User: What surface of the bacterial bleomycin resistance protein does this nanobody cover?

Target sequence: MSAVLHPAIPILRIFDVDKAKEFYLDFLGFALDWEHRFTPDLPLYVQISRGGVTLHLSEHYGDGTPGSAVYIKVDNIGGFLRELHDKKARFARPDPNDQDVSINDPFGNILRFDGSRD

Starting nanobody: QVQLVESGGGLAQAGGSLRLSCAASGRSVSSLDVAWFRQPPGKEREFVAAGYALSGATYYADSVKGRFTISRDNAKNTVYLQMNSLKPEDTAVYYCAAIVLGSASYDESNTYWGQGTQVTVSS

Co-folded model of the target and the binder:
Amino acid sequence: MSAVLHPAIPILRIFDVDKAKEFYLDFLGFALDWEHRFTPDLPLYVQISRGGVTLHLSEHYGDGTPGSAVYIKVDNIGGFLRELHDKKARFARPDPNDQDVSINDPFGNILRFDGSRD
Amino acid sequence: QVQLVESGGGLAQAGGSLRLSCAASGRSVSSLDVAWFRQPPGKEREFVAAGYALSGATYYADSVKGRFTISRDNAKNTVYLQMNSLKPEDTAVYYCAAIVLGSASYDESNTYWGQGTQVTVSS
Repeated sequence: MSAVLHPAIPILRIFDVDKAKEFYLDFLGFALDWEHRFTPDLPLYVQISRGGVTLHLSEHYGDGTPGSAVYIKVDNIGGFLRELHDKKARFARPDPNDQDVSINDPFGNILRFDGSRD
Repeated sequence: QVQLVESGGGLAQAGGSLRLSCAASGRSVSSLDVAWFRQPPGKEREFVAAGYALSGATYYADSVKGRFTISRDNAKNTVYLQMNSLKPEDTAVYYCAAIVLGSASYDESNTYWGQGTQVTVSS
């Protein structure tokens, strides 16, 4: 039986949980899957997802490289960009007529959304 | 399913050392975030140390910083707590805990606990 690889789960470095949740959950519409910390005063590690995309967000030093980029294909990019545009967000307000967009999170990570074949 | 079995507890003199072991089975320690907790007599369980698999980061309660060291040996699938400069206040049942990363679901069922090992430090 051959080995089967599944989609990668990027680990993105974050520095503020409230800002991360505001950006990834409230703005980008990801769902919170789970959070992990042994006590409340330890750094948080989080899994979030939307559709076929799963990301990990980590407050731990060494888990991710600041400035990492993730490339995400999007069906119906126009609908996605309209959703973001219509939110009163201080992060980005993309043009709904574009076919792709690069959006920085509050920590310097880059999310590139590409609507090719939408 | 992960199983954790602690060992290495016992009686020590103040200023002495002990090394606790937490043997894992069912999953590699390389995919687990692990922690040690302890429950002193008549007190609630308290955090001692944690080691994170991906980052390698370690964290310690203030009461044990500089005296205790958490480590792991992936080849033996075992987590250790090296306890130096022991004090009578370190007397407790020590528990190993682990959380499996990469699970698609969040809940307390992803946290596994050993049954504990007694450490007694006499003055």

Reply: It covers a patch of strands and neighboring loops. The target's strands present D33, W34 and H36, while its loops supply F38, T39, L42, P43 and the stretch from H60 to D63. Target F38 sits among the binder's D33, A35, F37, A50, Y52 and I99. Numbering runs sequentially along each chain, without an antibody scheme. All structures and outcomes here come from computation, so they describe predicted binding and not measured affinity.

User: With the starting nanobody as the baseline, what does D33Q in its CDR1 do?

Reply: Predicted binding is improved. Binder D33 hydrogen-bonds to target H36 and touches F38, whereas Q33 keeps only the F38 contact. Binder Y52 now bonds to H36, while A57 reaches target Y61 and L101 reaches target Y45. A neutral amide may suit this aromatic neighborhood better than a charge. This mutant becomes the baseline.

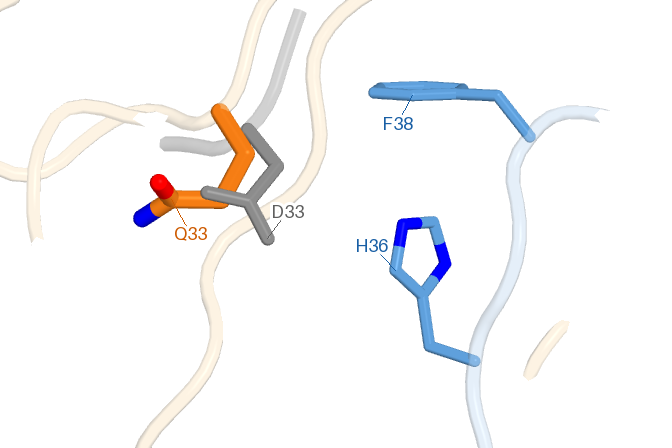
D33Q near target H36 and F38, with the old side chain gray, the new one orange and target residues blue. Dashes in these pictures mark polar contacts in a single prediction; the discussion ignores those that don't recur across predictions.

User: What about A35I/A104H, in CDR1 and CDR3?

Reply: Predicted binding is greatly reduced. I35 still meets target F38, but binder F37 loses F38 and T39, and Y52 gives up its bond to H36. H104 has no lasting contact, where the alanine's backbone bonded to target Q47. Extra bulk may disturb the fit, though either mutation could be responsible.

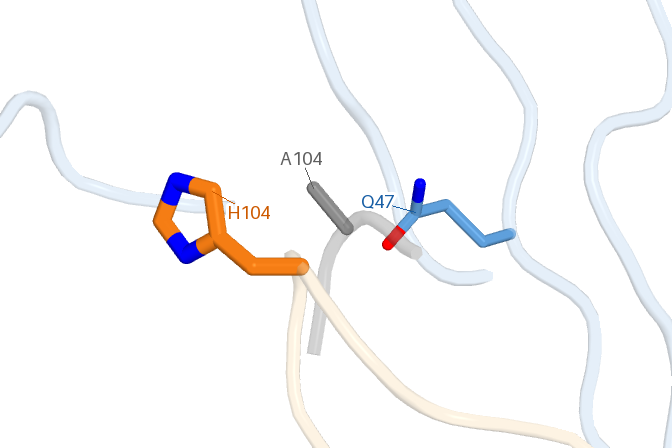
A104H shown with target Q47.

User: How does Y52G/L101A, in CDR2 and CDR3, compare?

Reply: It sharply reduces predicted binding, and the complex cannot be placed reliably. In the baseline, Y52 lies against target H36, F38 and H60, while L101 covers W34, H36 and Y45. Shrinking both presumably removes too much of the surface that fits against those rings.

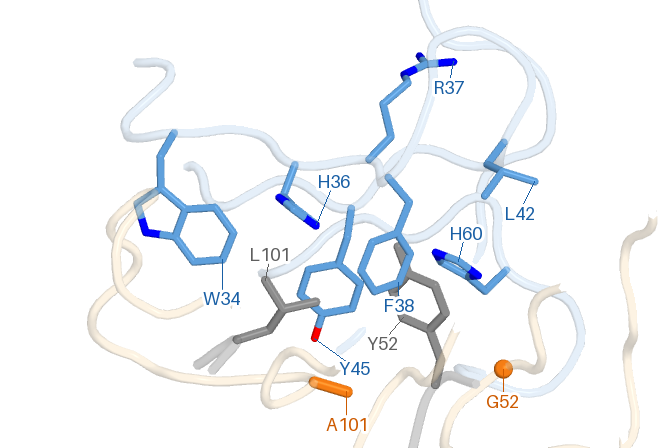
Y52G/L101A with target W34, H36, F38, Y45 and H60.

User: And L101F by itself?

Reply: Predicted binding is essentially unchanged. Phenylalanine meets the same target W34, H36 and Y45 as leucine, while binder F37 loses touch with T39. The site appears to accept either large nonpolar side chain, and the baseline keeps leucine.

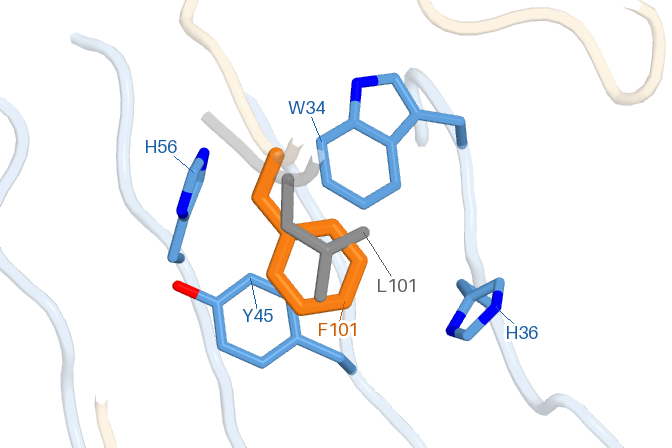
L101F among target W34, H36, Y45 and H56.

User: What happens with Q33S/Y52R?

Reply: Predicted binding is reduced by a wide margin. S33 still touches target F38. R52 hydrogen-bonds to target H60 and forms a salt bridge with D63, but abandons H36 and F38, and binder S55 loses D63. The new charge pair seems a poor exchange for the tyrosine's contacts, although the serine may contribute to the loss.

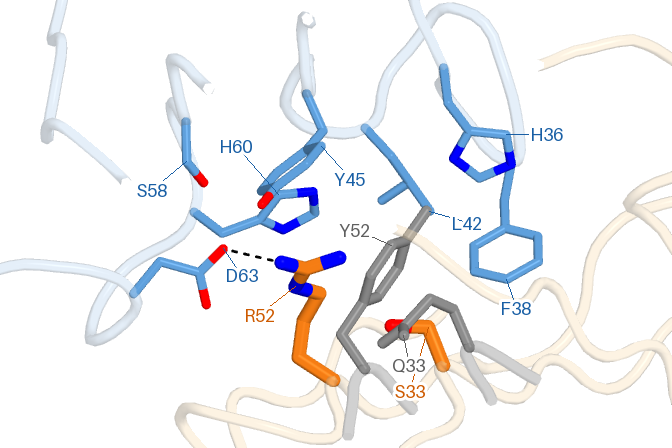
Q33S/Y52R with target H36, F38, H60 and D63.

User: What comes of A50I/A104K?

Reply: Predicted binding is heavily reduced, with no trustworthy arrangement of the two proteins. In the baseline, the small A50 of CDR2 sits against target F38, and the backbone of A104 bonds to target Q47. Crowding at either site is plausible, but there are no dependable new contacts to check.

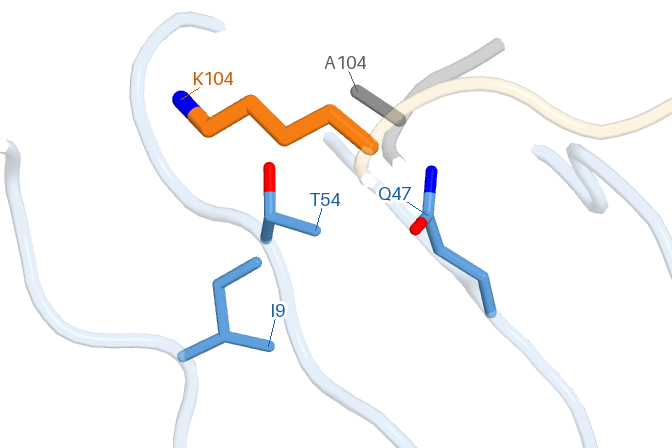
A104K near target I9, Q47 and T54.

User: How about A104V alone?

Reply: This leaves predicted binding about unchanged. The backbone bond to target Q47 disappears, and valine only grazes that residue. The bond therefore looks dispensable, and its loss is unlikely to explain the earlier histidine and lysine mutants on its own. A104 stays.

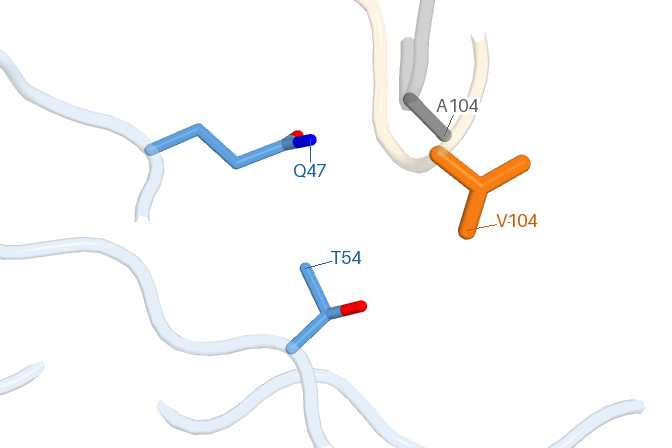
A104V beside target Q47 and T54.

User: Does the charge reversal E108R in CDR3 matter?

Reply: Predicted binding is effectively unchanged. Neither glutamate nor arginine makes a persistent contact with the target, which probably explains why the sign of the charge matters so little. The baseline stands.

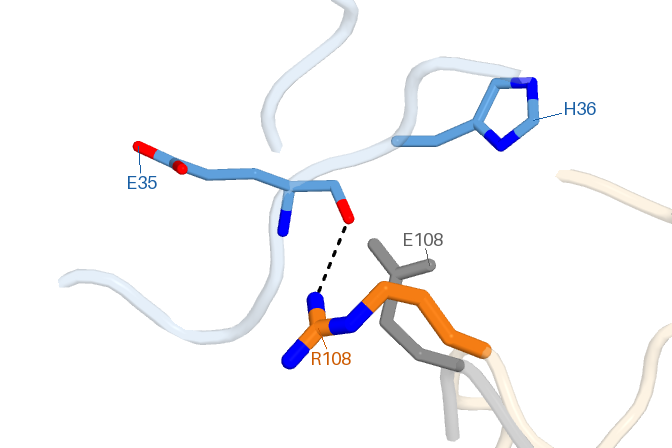
E108R shown with target E35 and H36.

User: What does A50R/Y59L do in CDR2?

Reply: It greatly reduces predicted binding and leaves the binder's placement uncertain. A long, charged side chain replaces the alanine next to target F38. Leucine also lacks the ring and hydroxyl of Y59, which rests against target L42, P43 and H60 and hydrogen-bonds to H60. Either could be damaging.

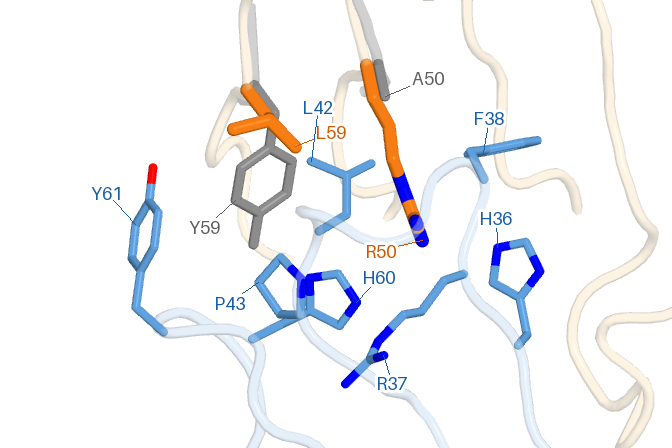
A50R/Y59L laid onto the baseline's pose, with target F38, L42, P43 and H60.

User: And Y52F/L101T?

Reply: Predicted binding is strongly reduced. Without a hydroxyl, F52 cannot make the tyrosine's bond to target H36, and it lies against Y45, H60 and D63, away from F38. The smaller, more polar T101 holds none of leucine's contacts. Both mutations withdraw from H36, so their effects cannot be separated.

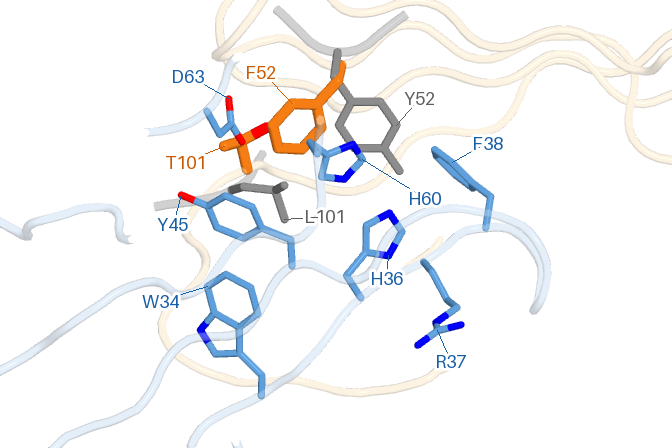
Y52F/L101T with target W34, H36, F38, Y45, H60 and D63.

User: What is the result for A57N/I99V, in CDR2 and CDR3?

Reply: Predicted binding is improved. A57 simply touches target Y61, whereas N57 hydrogen-bonds to its backbone. V99 retains isoleucine's contacts with target H36 and F38. Binder F47 also reaches F38, and L54 trades target Y45 for I11 and D63, while binder F37 loses T39 and the S55 backbone loses its bond to D63. The asparagine's bond or a closer fit around valine could explain the gain. Both mutations enter the baseline.

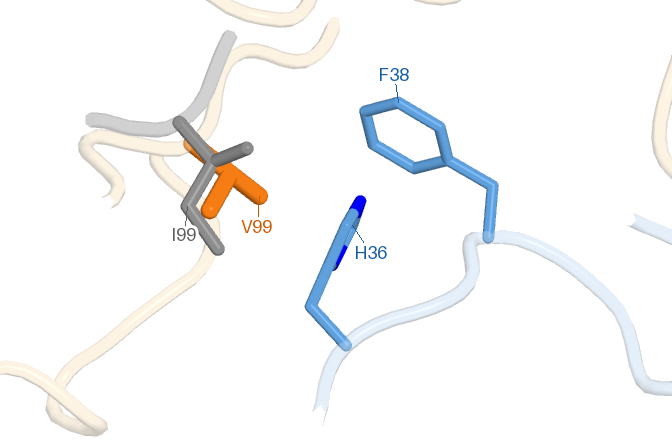
I99V next to target H36 and F38.

User: How does Y59H fare against that baseline?

Reply: Predicted binding is reduced. Histidine keeps the contacts with target L42 and P43 but loses H60, including the hydrogen bond, and binder S55 loses bonds to D63. As the only mutation, it suggests that tyrosine's longer reach helps secure CDR2 along this target loop. Y59 is retained.

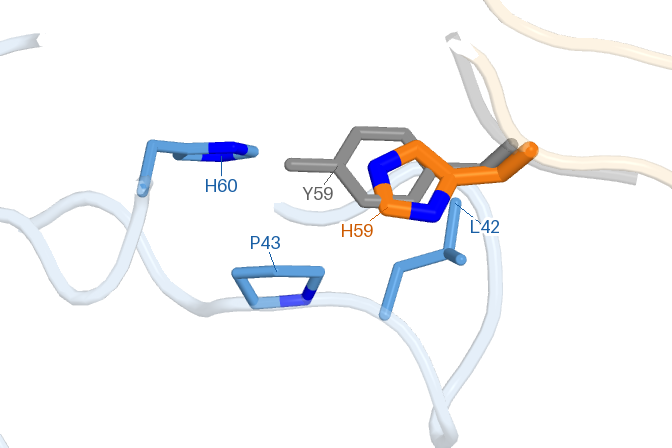
Y59H with target L42, P43 and H60.

User: What about A50F/L101E?

Reply: Here predicted binding is severely reduced. F50 touches target L42 and H60 as well as F38, but binder Q33 and F47 lose F38, and Y52 loses its bond to H36. E101 leaves the target's aromatic cluster and sits near the like charge of D63. Crowding and repulsion may both contribute.

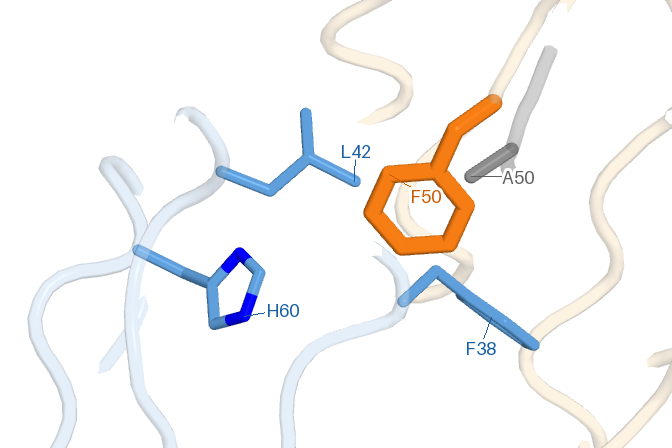
A50F among target F38, L42 and H60.

User: What follows from V34A/Y106G, in CDR1 and CDR3?

Reply: Predicted binding remains roughly unchanged. Binder position 34 only brushes target F38 with either side chain. Y106 leans on target W34, and G106 bonds to it through its backbone instead, perhaps compensating for the missing ring. Neither mutation is carried forward.

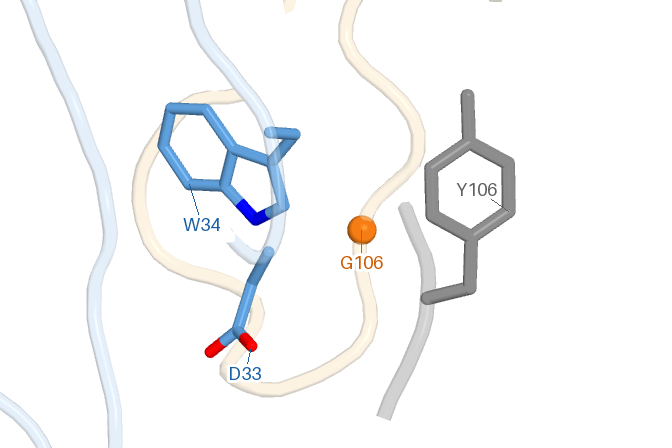
Y106G beside target D33 and W34.

User: And G102D/S109L, both in CDR3?

Reply: The pair improves predicted binding. G102 only skims the target, while D102 bonds to target W34 through its backbone. L109 settles against W34, where serine had no stable contact. The backbone of binder S105 gains bonds to target W34 and Q47, Y106 moves from W34 to target D33, and binder F47 loses F38. CDR3 seems to reseat around the tryptophan, with no sign of a salt bridge from the aspartate. The mutations join the baseline together, and neither can take sole credit.

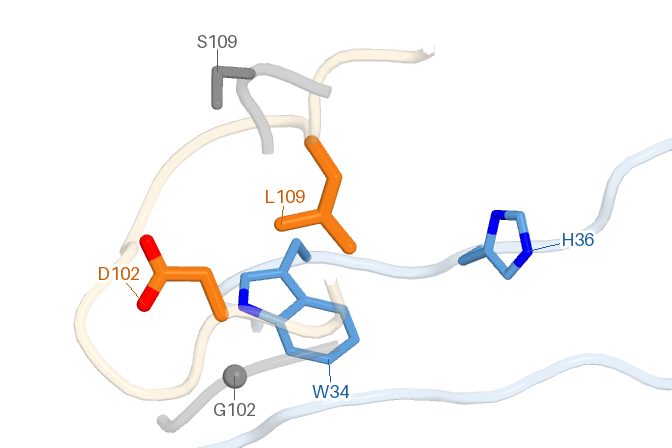
G102D/S109L with target W34 and H36.

User: What does L101Y/D102L do from there?

Reply: Predicted binding is practically unchanged. Y101 keeps target W34, H36 and Y45 and hydrogen-bonds to H36, just as binder Y52 lets go of it. L102 exchanges the backbone bond to W34 for contact with target H56. These trades appear to balance, suggesting that aspartate is not essential in this setting. The baseline is kept.

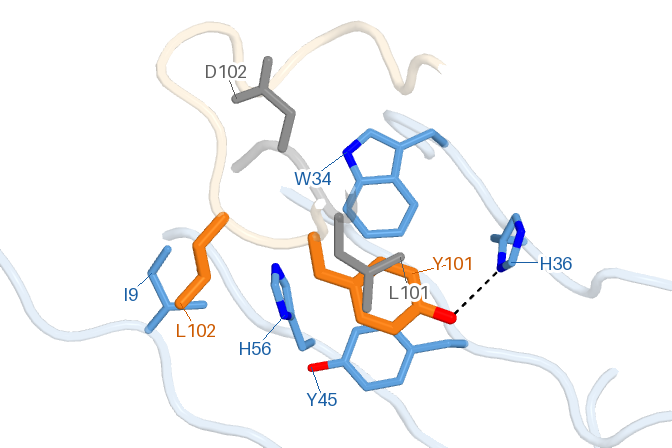
L101Y/D102L with target W34, H36, Y45 and H56.

User: How does Y52G/S103N turn out?

Reply: Predicted binding is much reduced. G52 loses the tyrosine's hold on target H36, F38 and H60, and binder S55 loses bonds to the backbone of G62 and D63. N103 touches target I9 in place of serine's backbone bond to Q47. The missing tyrosine is the likelier cause, given the other mutants that replace it, though it is never changed alone.

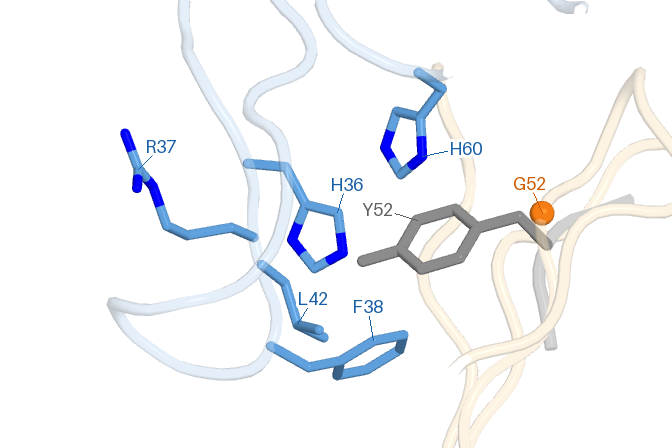
Y52G with target H36, F38, L42 and H60.

User: What about V34A/S103G?

Reply: Predicted binding is close to unchanged. A34 stays at the fringe of target F38. G103 loses the backbone bond to target Q47, while binder Y106 gains a bond to target T54 and F47 regains F38. The serine's bond seems replaceable, and the baseline stays as it is.

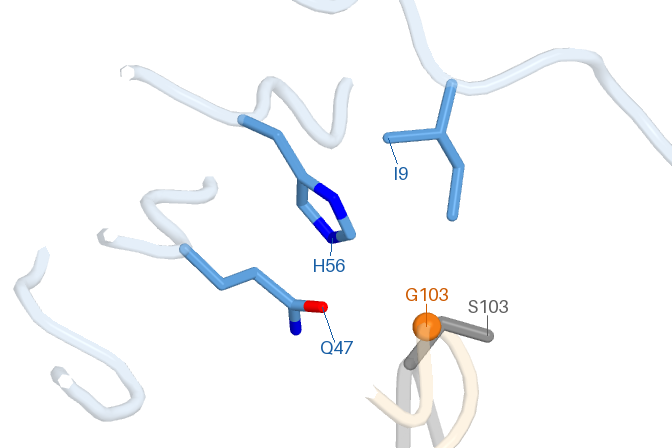
S103G near target I9, Q47 and H56.

User: Which design is best overall?

Reply: It is D33Q/A57N/I99V/G102D/S109L, whose predicted binding is greatly improved over the start and whose interface is modelled with confidence.

Its sequence: QVQLVESGGGLAQAGGSLRLSCAASGRSVSSLQVAWFRQPPGKEREFVAAGYALSGNTYYADSVKGRFTISRDNAKNTVYLQMNSLKPEDTAVYYCAAVVLDSASYDELNTYWGQGTQVTVSS

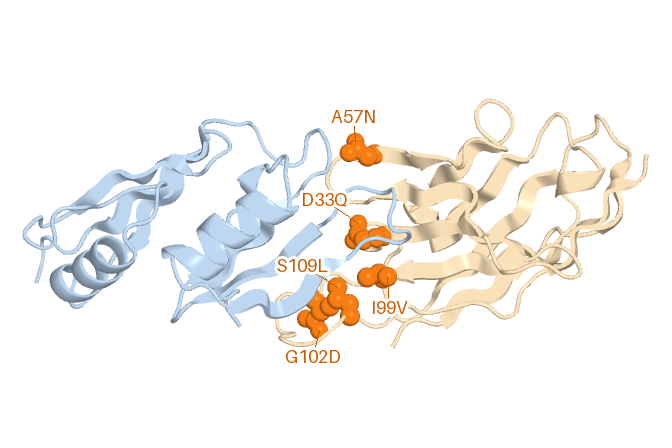
The final complex, with the target pale blue, the binder pale orange and side chains that differ from the start as orange spheres.

User: So what does this target want from a binder?

Reply: The predictions favor a close fit around the target's W34, H36 and F38. Binder A35, F37, A50 and V99 line F38, and glutamine does better than aspartate at binder position 33. Position 101 suits a large hydrophobic side chain against target W34, H36 and Y45: leucine and phenylalanine both serve, as does tyrosine alongside D102L.

In CDR2, the predictions favor tyrosine at 52, spanning target H36, F38 and H60, and at 59, linking L42 and P43 to H60. Small polar S55 and N57 bond to the backbone of the target's Y61 to D63 loop. In CDR3, the favored D102/L109 pair comes with backbone bonds and nonpolar contact at target W34. Binder positions 34, 103, 104, 106 and 108 each tolerate at least one substitution.

The clearest single change to avoid is histidine at binder position 59. The predictions also disfavor mutants that enlarge A35 or A50, replace Y52, or put a small or acidic residue at 101, although that evidence comes entirely from paired mutations.